# Mutating a nanobody against a Trm112 family protein

The target was a Trm112 family protein from a Verrucomicrobiota bacterium.

Target sequence: MEETLLELLCAPLSHAALRMASSTELRQINSRIQQRLIRNRDGSILDIELDGSLLCESEKTCYPIRDGLPVLVPGEAFDWPLTS

Starting nanobody, numbered sequentially along the chain: QVQLVESGGGSVQAGGSLRLSCAASGKDVIPAFYGWFRQAPGKEREGVAALLTVLRKPYYADSVKGRFTVSLDNAKNTVYLQMNSLKPEDTALYYCAATTRIPSGWSSPEEYDYWGQGTQVTVSA

In silico complex, binder last:
Amino acid sequence: MEETLLELLCAPLSHAALRMASSTELRQINSRIQQRLIRNRDGSILDIELDGSLLCESEKTCYPIRDGLPVLVPGEAFDWPLTS
Amino acid sequence: QVQLVESGGGSVQAGGSLRLSCAASGKDVIPAFYGWFRQAPGKEREGVAALLTVLRKPYYADSVKGRFTVSLDNAKNTVYLQMNSLKPEDTALYYCAATTRIPSGWSSPEEYDYWGQGTQVTVSA
């Protein structure tokens, strides 16, 4: 029963496993957000720092956590790590 | 690289209360889940309570529902287990655990990467 609720916290399209971004990863993400260097899959440039992020290793994407809420929406995902 | 240190264990009579603390320290790790486990002599380690940090959603074993409460103080990086209405069967070594992955189940010890050394809780009749 409890396991079913945890399965809902996966990547929205691939259903791949997620983990919390580390402190270092989050600082790097937020630094690039401040520089307007992160574009999500909807095409929007992120301009507000994140409270945290859920990383999908297999997709090489992150999903934002805003105001303590995970945003597991395909269009809100962004690539991580960034390709130069 | 998270270090977990439990405290607050001790001896109490049945019906009493204890609050366990688990101080998390270390660099670069933000746990997705904290768990409390216990192990009595001759028994397997069992999940007692857990907290999904991102949603602050608690999970409890049926044997402790309504009596135990898990909580997190983000400012202190400390997770607590408030244990009320204690029974002799709650006697065990209590462990704090943490993981950065979103596990498939909250009560499976193999899903947790970081463990404390444990704190003893003894409840006398």

All structures and binding outcomes described here were computed, and none was measured in an assay.

## CDR1, CDR3 and the target's Ala17–Thr24 stretch

Bearing I30M+L55K, the binder was predicted to bind far less strongly than the starting design, which remained the baseline. Its Ile30, in CDR1, had rested against target Met20, Ser22 and Ser23, and its Leu55, in CDR2, against Pro70. The mutant had no reliable pose, so either the longer methionine or the charge beside a nonpolar proline could have been responsible.

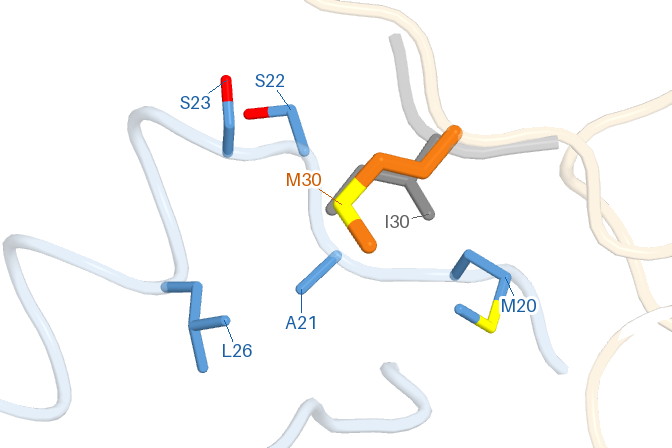
I30M beside target Met20, Ser22 and Ser23, with the old side chain gray, the new one orange and target residues blue. Throughout, dashed lines are the polar contacts of just the one model drawn; a bond that most other predictions lack is treated as absent in the text.

Compared with the baseline, the binder carrying I30V+R101W showed a predicted gain in affinity. Val30 kept target Met20 and Ser22 but let go of Ser23. In CDR3, Arg101 had only grazed target Leu18 and Arg19, whereas tryptophan lay against Ala17, Leu18, Arg19 and Glu57. A broad ring probably suited this surface better than a positive charge beside another arginine, although the mutations were not separated. Both entered the baseline.

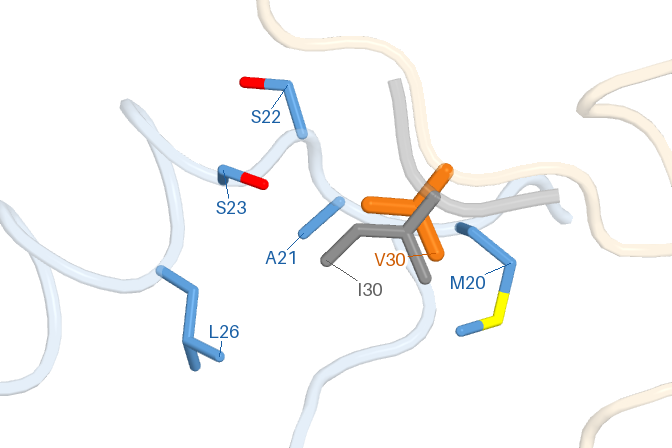
I30V near target Met20, Ala21, Ser22 and Ser23.

The modelled outcome of V30N+W101R was a loss of binding. Asn30 traded nonpolar packing for a hydrogen bond to the backbone of target Ala21, and the restored Arg101 again made only glancing contact. Binder Asp28 also lost its bonds to Ser22 and the Ser23 backbone. The new polar contact apparently could not cover these losses, and the baseline stood.

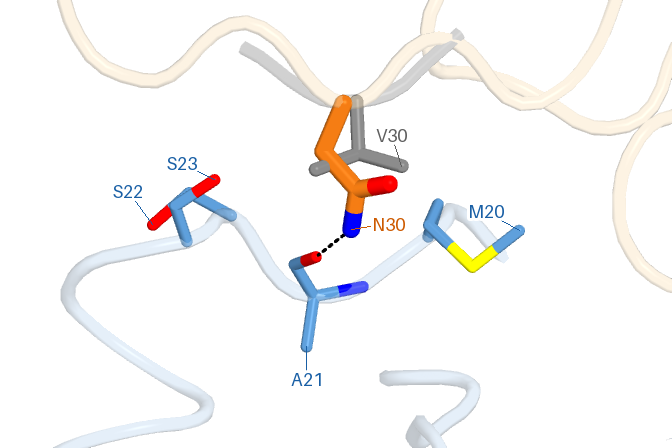
V30N beside target Met20 through Ser23.

D28Y+V30I amounted to a predicted setback. Binder Asp28 had hydrogen-bonded to target Ser22, Ser23 and Thr24, where a short helix begins, but tyrosine kept only a backbone bond to Ser23. Ile30 regained contact with Ser23. A small carboxylate suits the hydroxyls and free amides at a helix start, so its removal was the likelier cause.

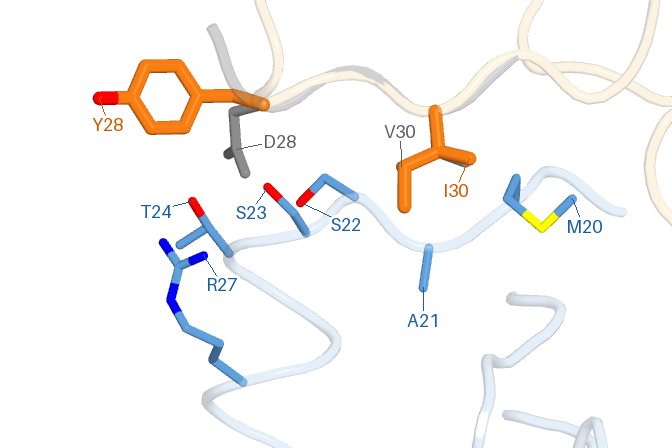
D28Y+V30I with target Met20 through Thr24 and Arg27.

## CDR2 and the target's nonpolar surface

L52W+V54Y was predicted to fall far short of the baseline. Binder Leu52 had contacted target Leu9, while Val54 sat against Ile65 and Pro70. No dependable pose emerged with the two aromatics, which may have been too bulky for sites occupied by compact aliphatic groups.

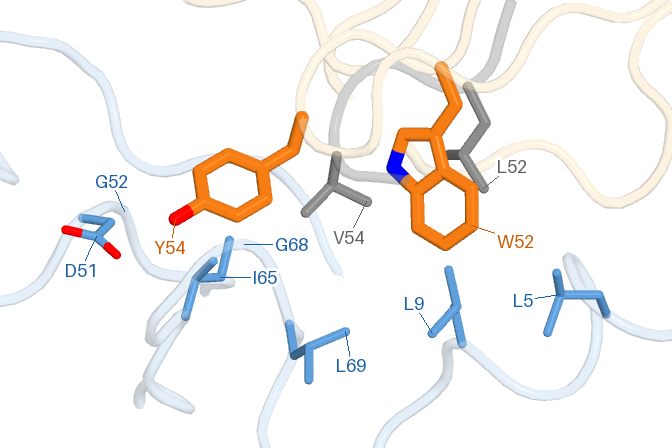
L52W+V54Y near target Leu5, Leu9, Ile65 and Leu69.

For D28S+L52A, binding was expected to be much weaker than the baseline's. Serine removed the carboxylate facing target Ser22 and Thr24, and alanine removed most of the side chain that had reached Leu9. The mutant could not be placed with confidence, leaving each mutation's share unknown.

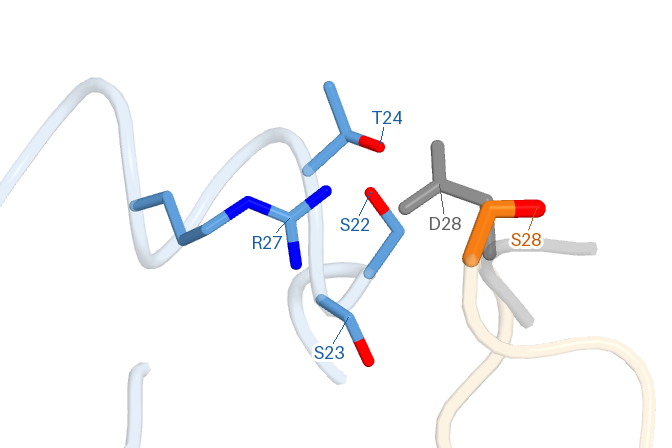
D28S beside target Ser22, Ser23, Thr24 and Arg27.

With L52I+L55F, the binder was predicted to hold the target less strongly. Ile52 only brushed target Leu6 and Leu9, where leucine had made firm contact with Leu9. Phe55 kept Pro70 and exchanged Leu5 for Leu9, while binder Lys57 picked up Leu5. Branching nearer the backbone may have shortened the reach of position 52, suggesting that shape mattered as well as hydrophobicity.

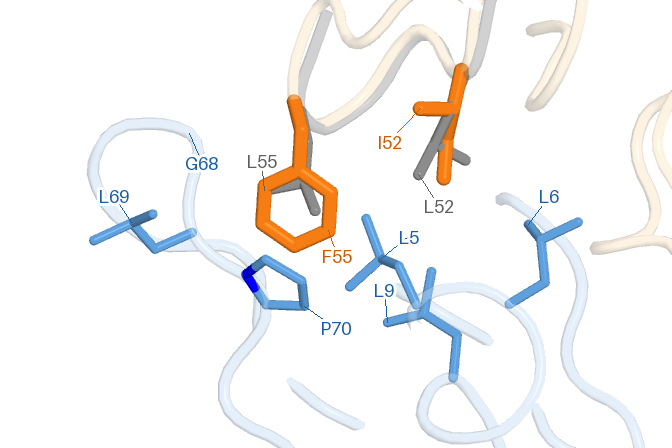
L52I+L55F among target Leu5, Leu6, Leu9 and Pro70.

Relative to the baseline, L55I+W101R showed a large loss of computed affinity. Ile55 retained target Pro70 but not Leu5, and Arg101 gave up the tryptophan's broad coverage of Ala17 through Arg19 and Glu57. Both mutants that restored this arginine had now fared badly, which pointed to the tryptophan's value, though each carried another mutation.

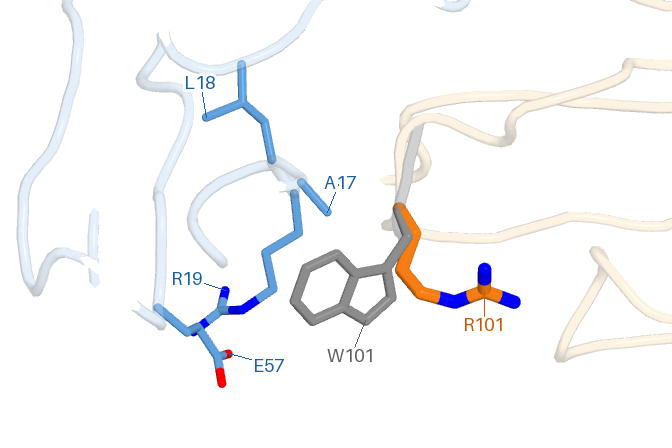
W101R facing target Ala17, Leu18, Arg19 and Glu57.

## The target's N-terminal helix and neighboring loops

The predicted result of F33L+K57I was improved engagement of the target. Binder Phe33 had contacted target Leu6; Leu33 made no steady contact, but binder Leu52 now reached Leu6. Ile57 replaced the lysine's salt bridge to target Glu2 with packing against Leu5. An exposed salt bridge often contributes little, so covering the helix's leucines may have been the better bargain. Both mutations were carried forward.

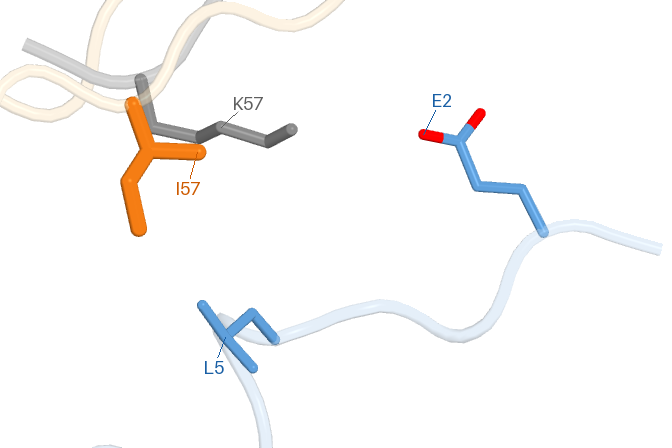
K57I beside target Glu2 and Leu5.

I102N+P103V was a severe setback in the predictions. Binder Ile102 had packed against target Leu9 and Leu54 while its backbone bonded to Leu18, and Pro103 had only skimmed Leu6. No credible pose remained. Asparagine would be poorly suited to a site between leucines, though losing the proline could also have loosened CDR3.

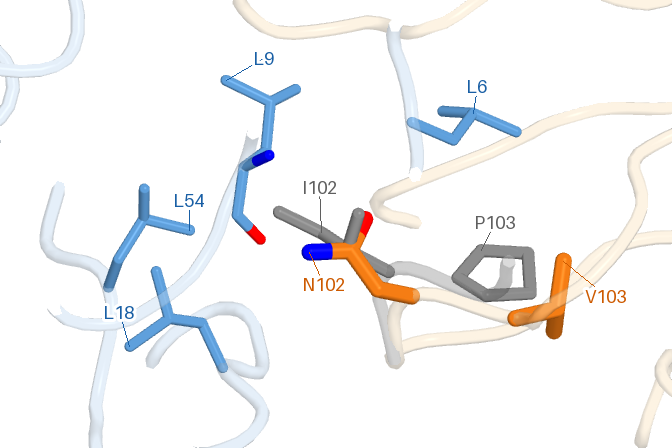
I102N+P103V, laid onto the earlier design's pose, with target Leu6, Leu9, Leu18 and Leu54.

L55G+S104P was computed to outperform the baseline. Binder Leu55 had lain against target Leu9, Leu69 and Pro70. Glycine gave up that packing but formed a backbone-to-backbone hydrogen bond with Gly68, and neighboring Val54 gained Leu69. Pro104, like the serine before it, only grazed the target's N-terminal helix. Glycine may have let CDR2 settle closer, and proline may have stiffened CDR3. The pair became part of the baseline, with the credit undivided.

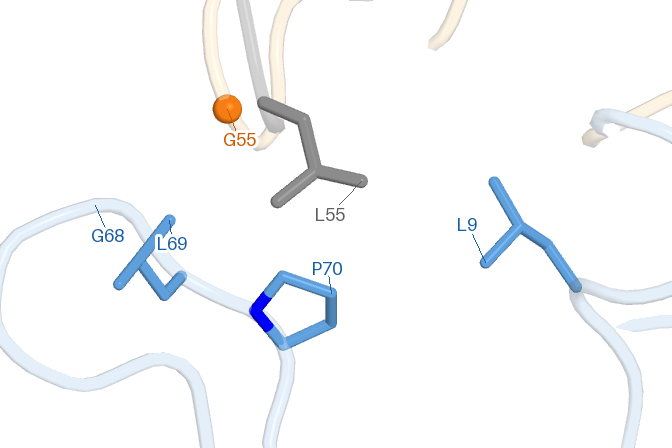
L55G beside target Leu9, Gly68, Leu69 and Pro70.

For T53I+I102V, the expectation was far weaker binding. Binder Thr53 had lightly touched target Met20, and isoleucine found no steady partner. Val102 kept Leu9 and the backbone bond to Leu18, and packed against Leu18, but no longer reached target Leu54. Elsewhere, binder Leu52 gained Leu9, while Asp28 lost its bond to Ser22 and Val54 lost Ile65. These scattered changes suggested a shifted fit, which either mutation could have caused.

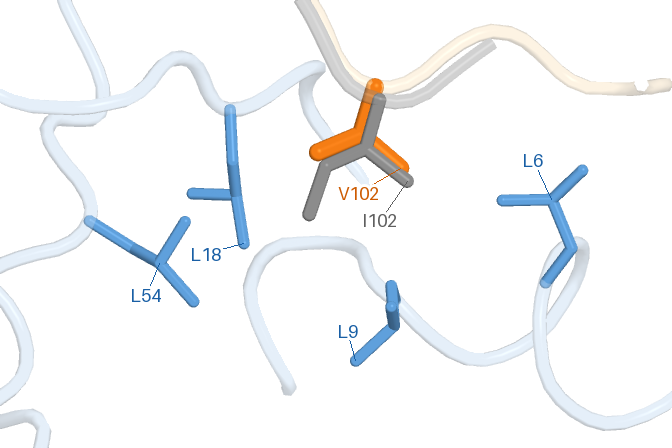
I102V among target Leu6, Leu9, Leu18 and Leu54.

Carrying A32G+I102N, the binder was predicted to bind much less strongly. Its Ala32 had made only marginal contact with target Met20, whereas Ile102 had been well seated against Leu9 and Leu54. Again no trustworthy pose was found. The recurrence implicated the polar Asn102, although glycine might also have unsettled CDR1.

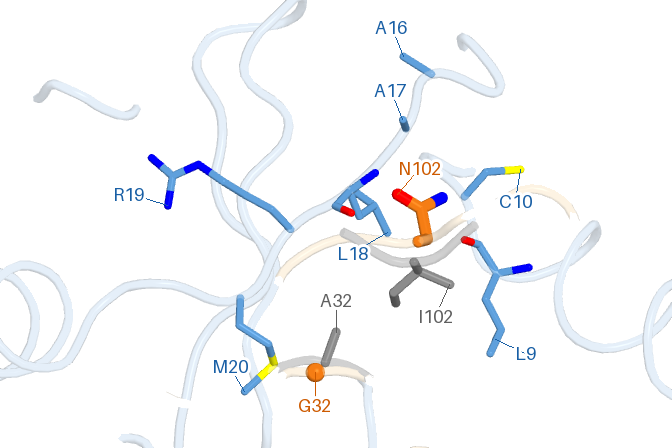
A32G+I102N, laid onto the earlier design's pose, near target Leu9 and Ala16 through Met20.

Against the baseline, A32V+Y59D showed essentially no change in predicted affinity. Val32 made fuller contact with target Met20, while binder Val54 lost it. Asp59 touched target Met1 in place of the tyrosine's Glu2 and Leu6, and binder Leu52 gained Leu9. Gains and losses may have cancelled, and neither mutation was kept.

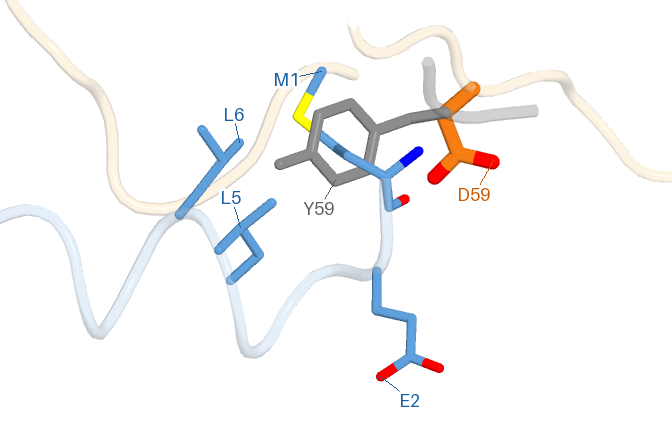
Y59D beside target Met1, Glu2, Leu5 and Leu6.

## Binder position 54 and the CDR3 loop

V54I+P103I left modelled binding about where it was. Binder Ile54 kept target Met20, Ile65 and Pro70 and exchanged Leu69 for Leu54, but Gly55 lost its bond to Gly68. Ile103 remained as peripheral to target Leu6 as the proline had been. Both substitutions appeared tolerated, further implicating Asn102 in the earlier I102N+P103V result. The baseline was retained.

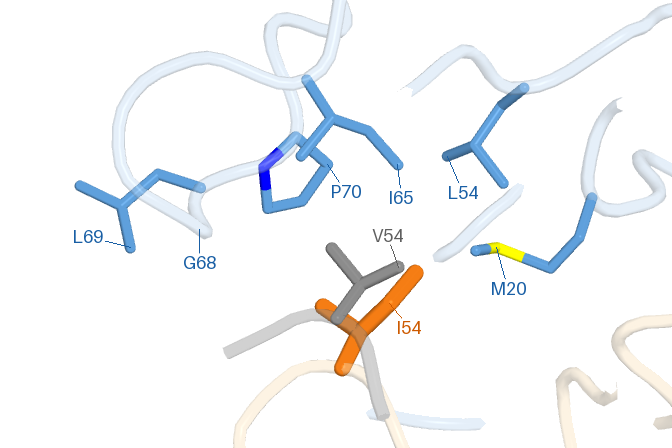
V54I among target Met20, Leu54, Ile65, Leu69 and Pro70.

V54L+W101Y came out as a predicted step backward. Binder Leu54 held target Ile65 and Pro70 but lost Met20 and Leu69, and Tyr101 covered Ala17 through Arg19 without reaching Glu57. Binder Asp28 also lost its bonds to Ser22 and Ser23, and Gly55 its bond to Gly68. Position 54 may prefer the beta branch shared by valine and isoleucine, but the smaller ring at 101 could equally have mattered.

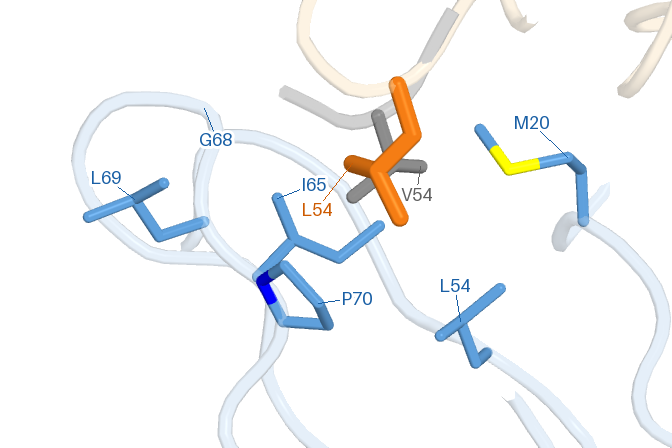
V54L near target Met20, Ile65, Leu69 and Pro70.

P104A+G105P ranked far below the baseline in predicted binding. Both CDR3 positions had only skirted the target's helix around Glu3 and Leu6, and they stayed marginal, while binder Leu52 gained Leu9. The contacts did not explain so large a loss. Moving the proline onto a glycine position may have forced an unfavorable loop conformation.

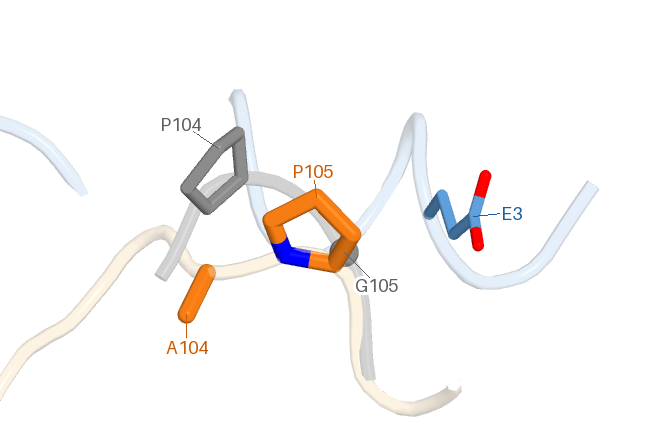
P104A+G105P near target Glu3, with the old binder laid onto the new pose.

For Y59L+W101F, binding was expected to be weaker than the baseline's. Leu59 kept target Glu2 but lost Leu6, and binder Leu52 gained Leu9. Phe101, like tyrosine before it, covered Ala17 through Arg19 but missed Glu57. Since the mutant carrying Y59D had held level, the smaller ring at 101 seemed the likelier cause.

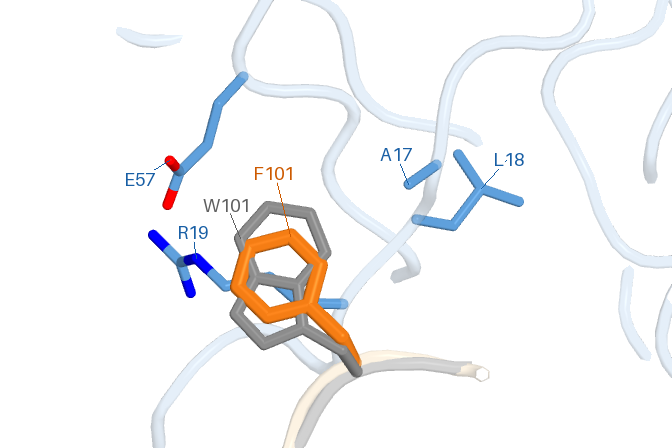
W101F against target Ala17, Leu18, Arg19 and Glu57.

## What this target wants from a binder

The best design was the baseline carrying I30V+F33L+L55G+K57I+R101W+S104P. It was predicted to bind far better than the start, with a confidently modelled interface.

Final sequence: QVQLVESGGGSVQAGGSLRLSCAASGKDVVPALYGWFRQAPGKEREGVAALLTVGRIPYYADSVKGRFTVSLDNAKNTVYLQMNSLKPEDTALYYCAATTWIPPGWSSPEEYDYWGQGTQVTVSA

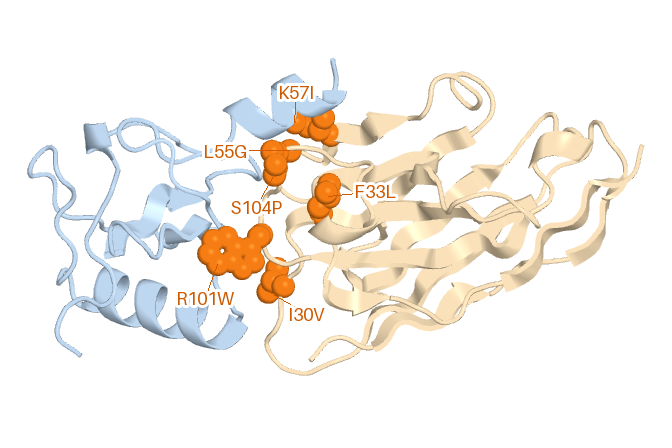
The final complex, with the target pale blue, the binder pale orange and side chains that differ from the start as orange spheres.

The predictions favored a CDR3 anchored by backbone bonds from binder Thr100 and Ile102 to target Met20 and Leu18. Tryptophan suited position 101, spanning target Ala17 through Arg19 and Glu57, and isoleucine suited 102, reaching target Leu9 and Leu54. In CDR1, they favored Asp28 bonding to target Ser22 through Thr24, with a compact Val30 against Met20.

In CDR2, the preferred arrangement was Leu52 against the target's N-terminal leucines, valine or isoleucine at 54 against Met20, Ile65 and Pro70, and Gly55 beside the Gly68 backbone. Binder Tyr59 and Ser107 also met the N-terminal helix, though Tyr59 appeared replaceable, and the salt bridge from Lys57 seemed dispensable.

The predictions argued against replacing binder Asp28 or Leu52, putting an aromatic at 54, using arginine or a smaller ring at 101, shrinking or adding polarity at 102, and shifting the proline from 104 to 105. Because every mutant carried paired mutations, these preferences for individual positions remained inferences.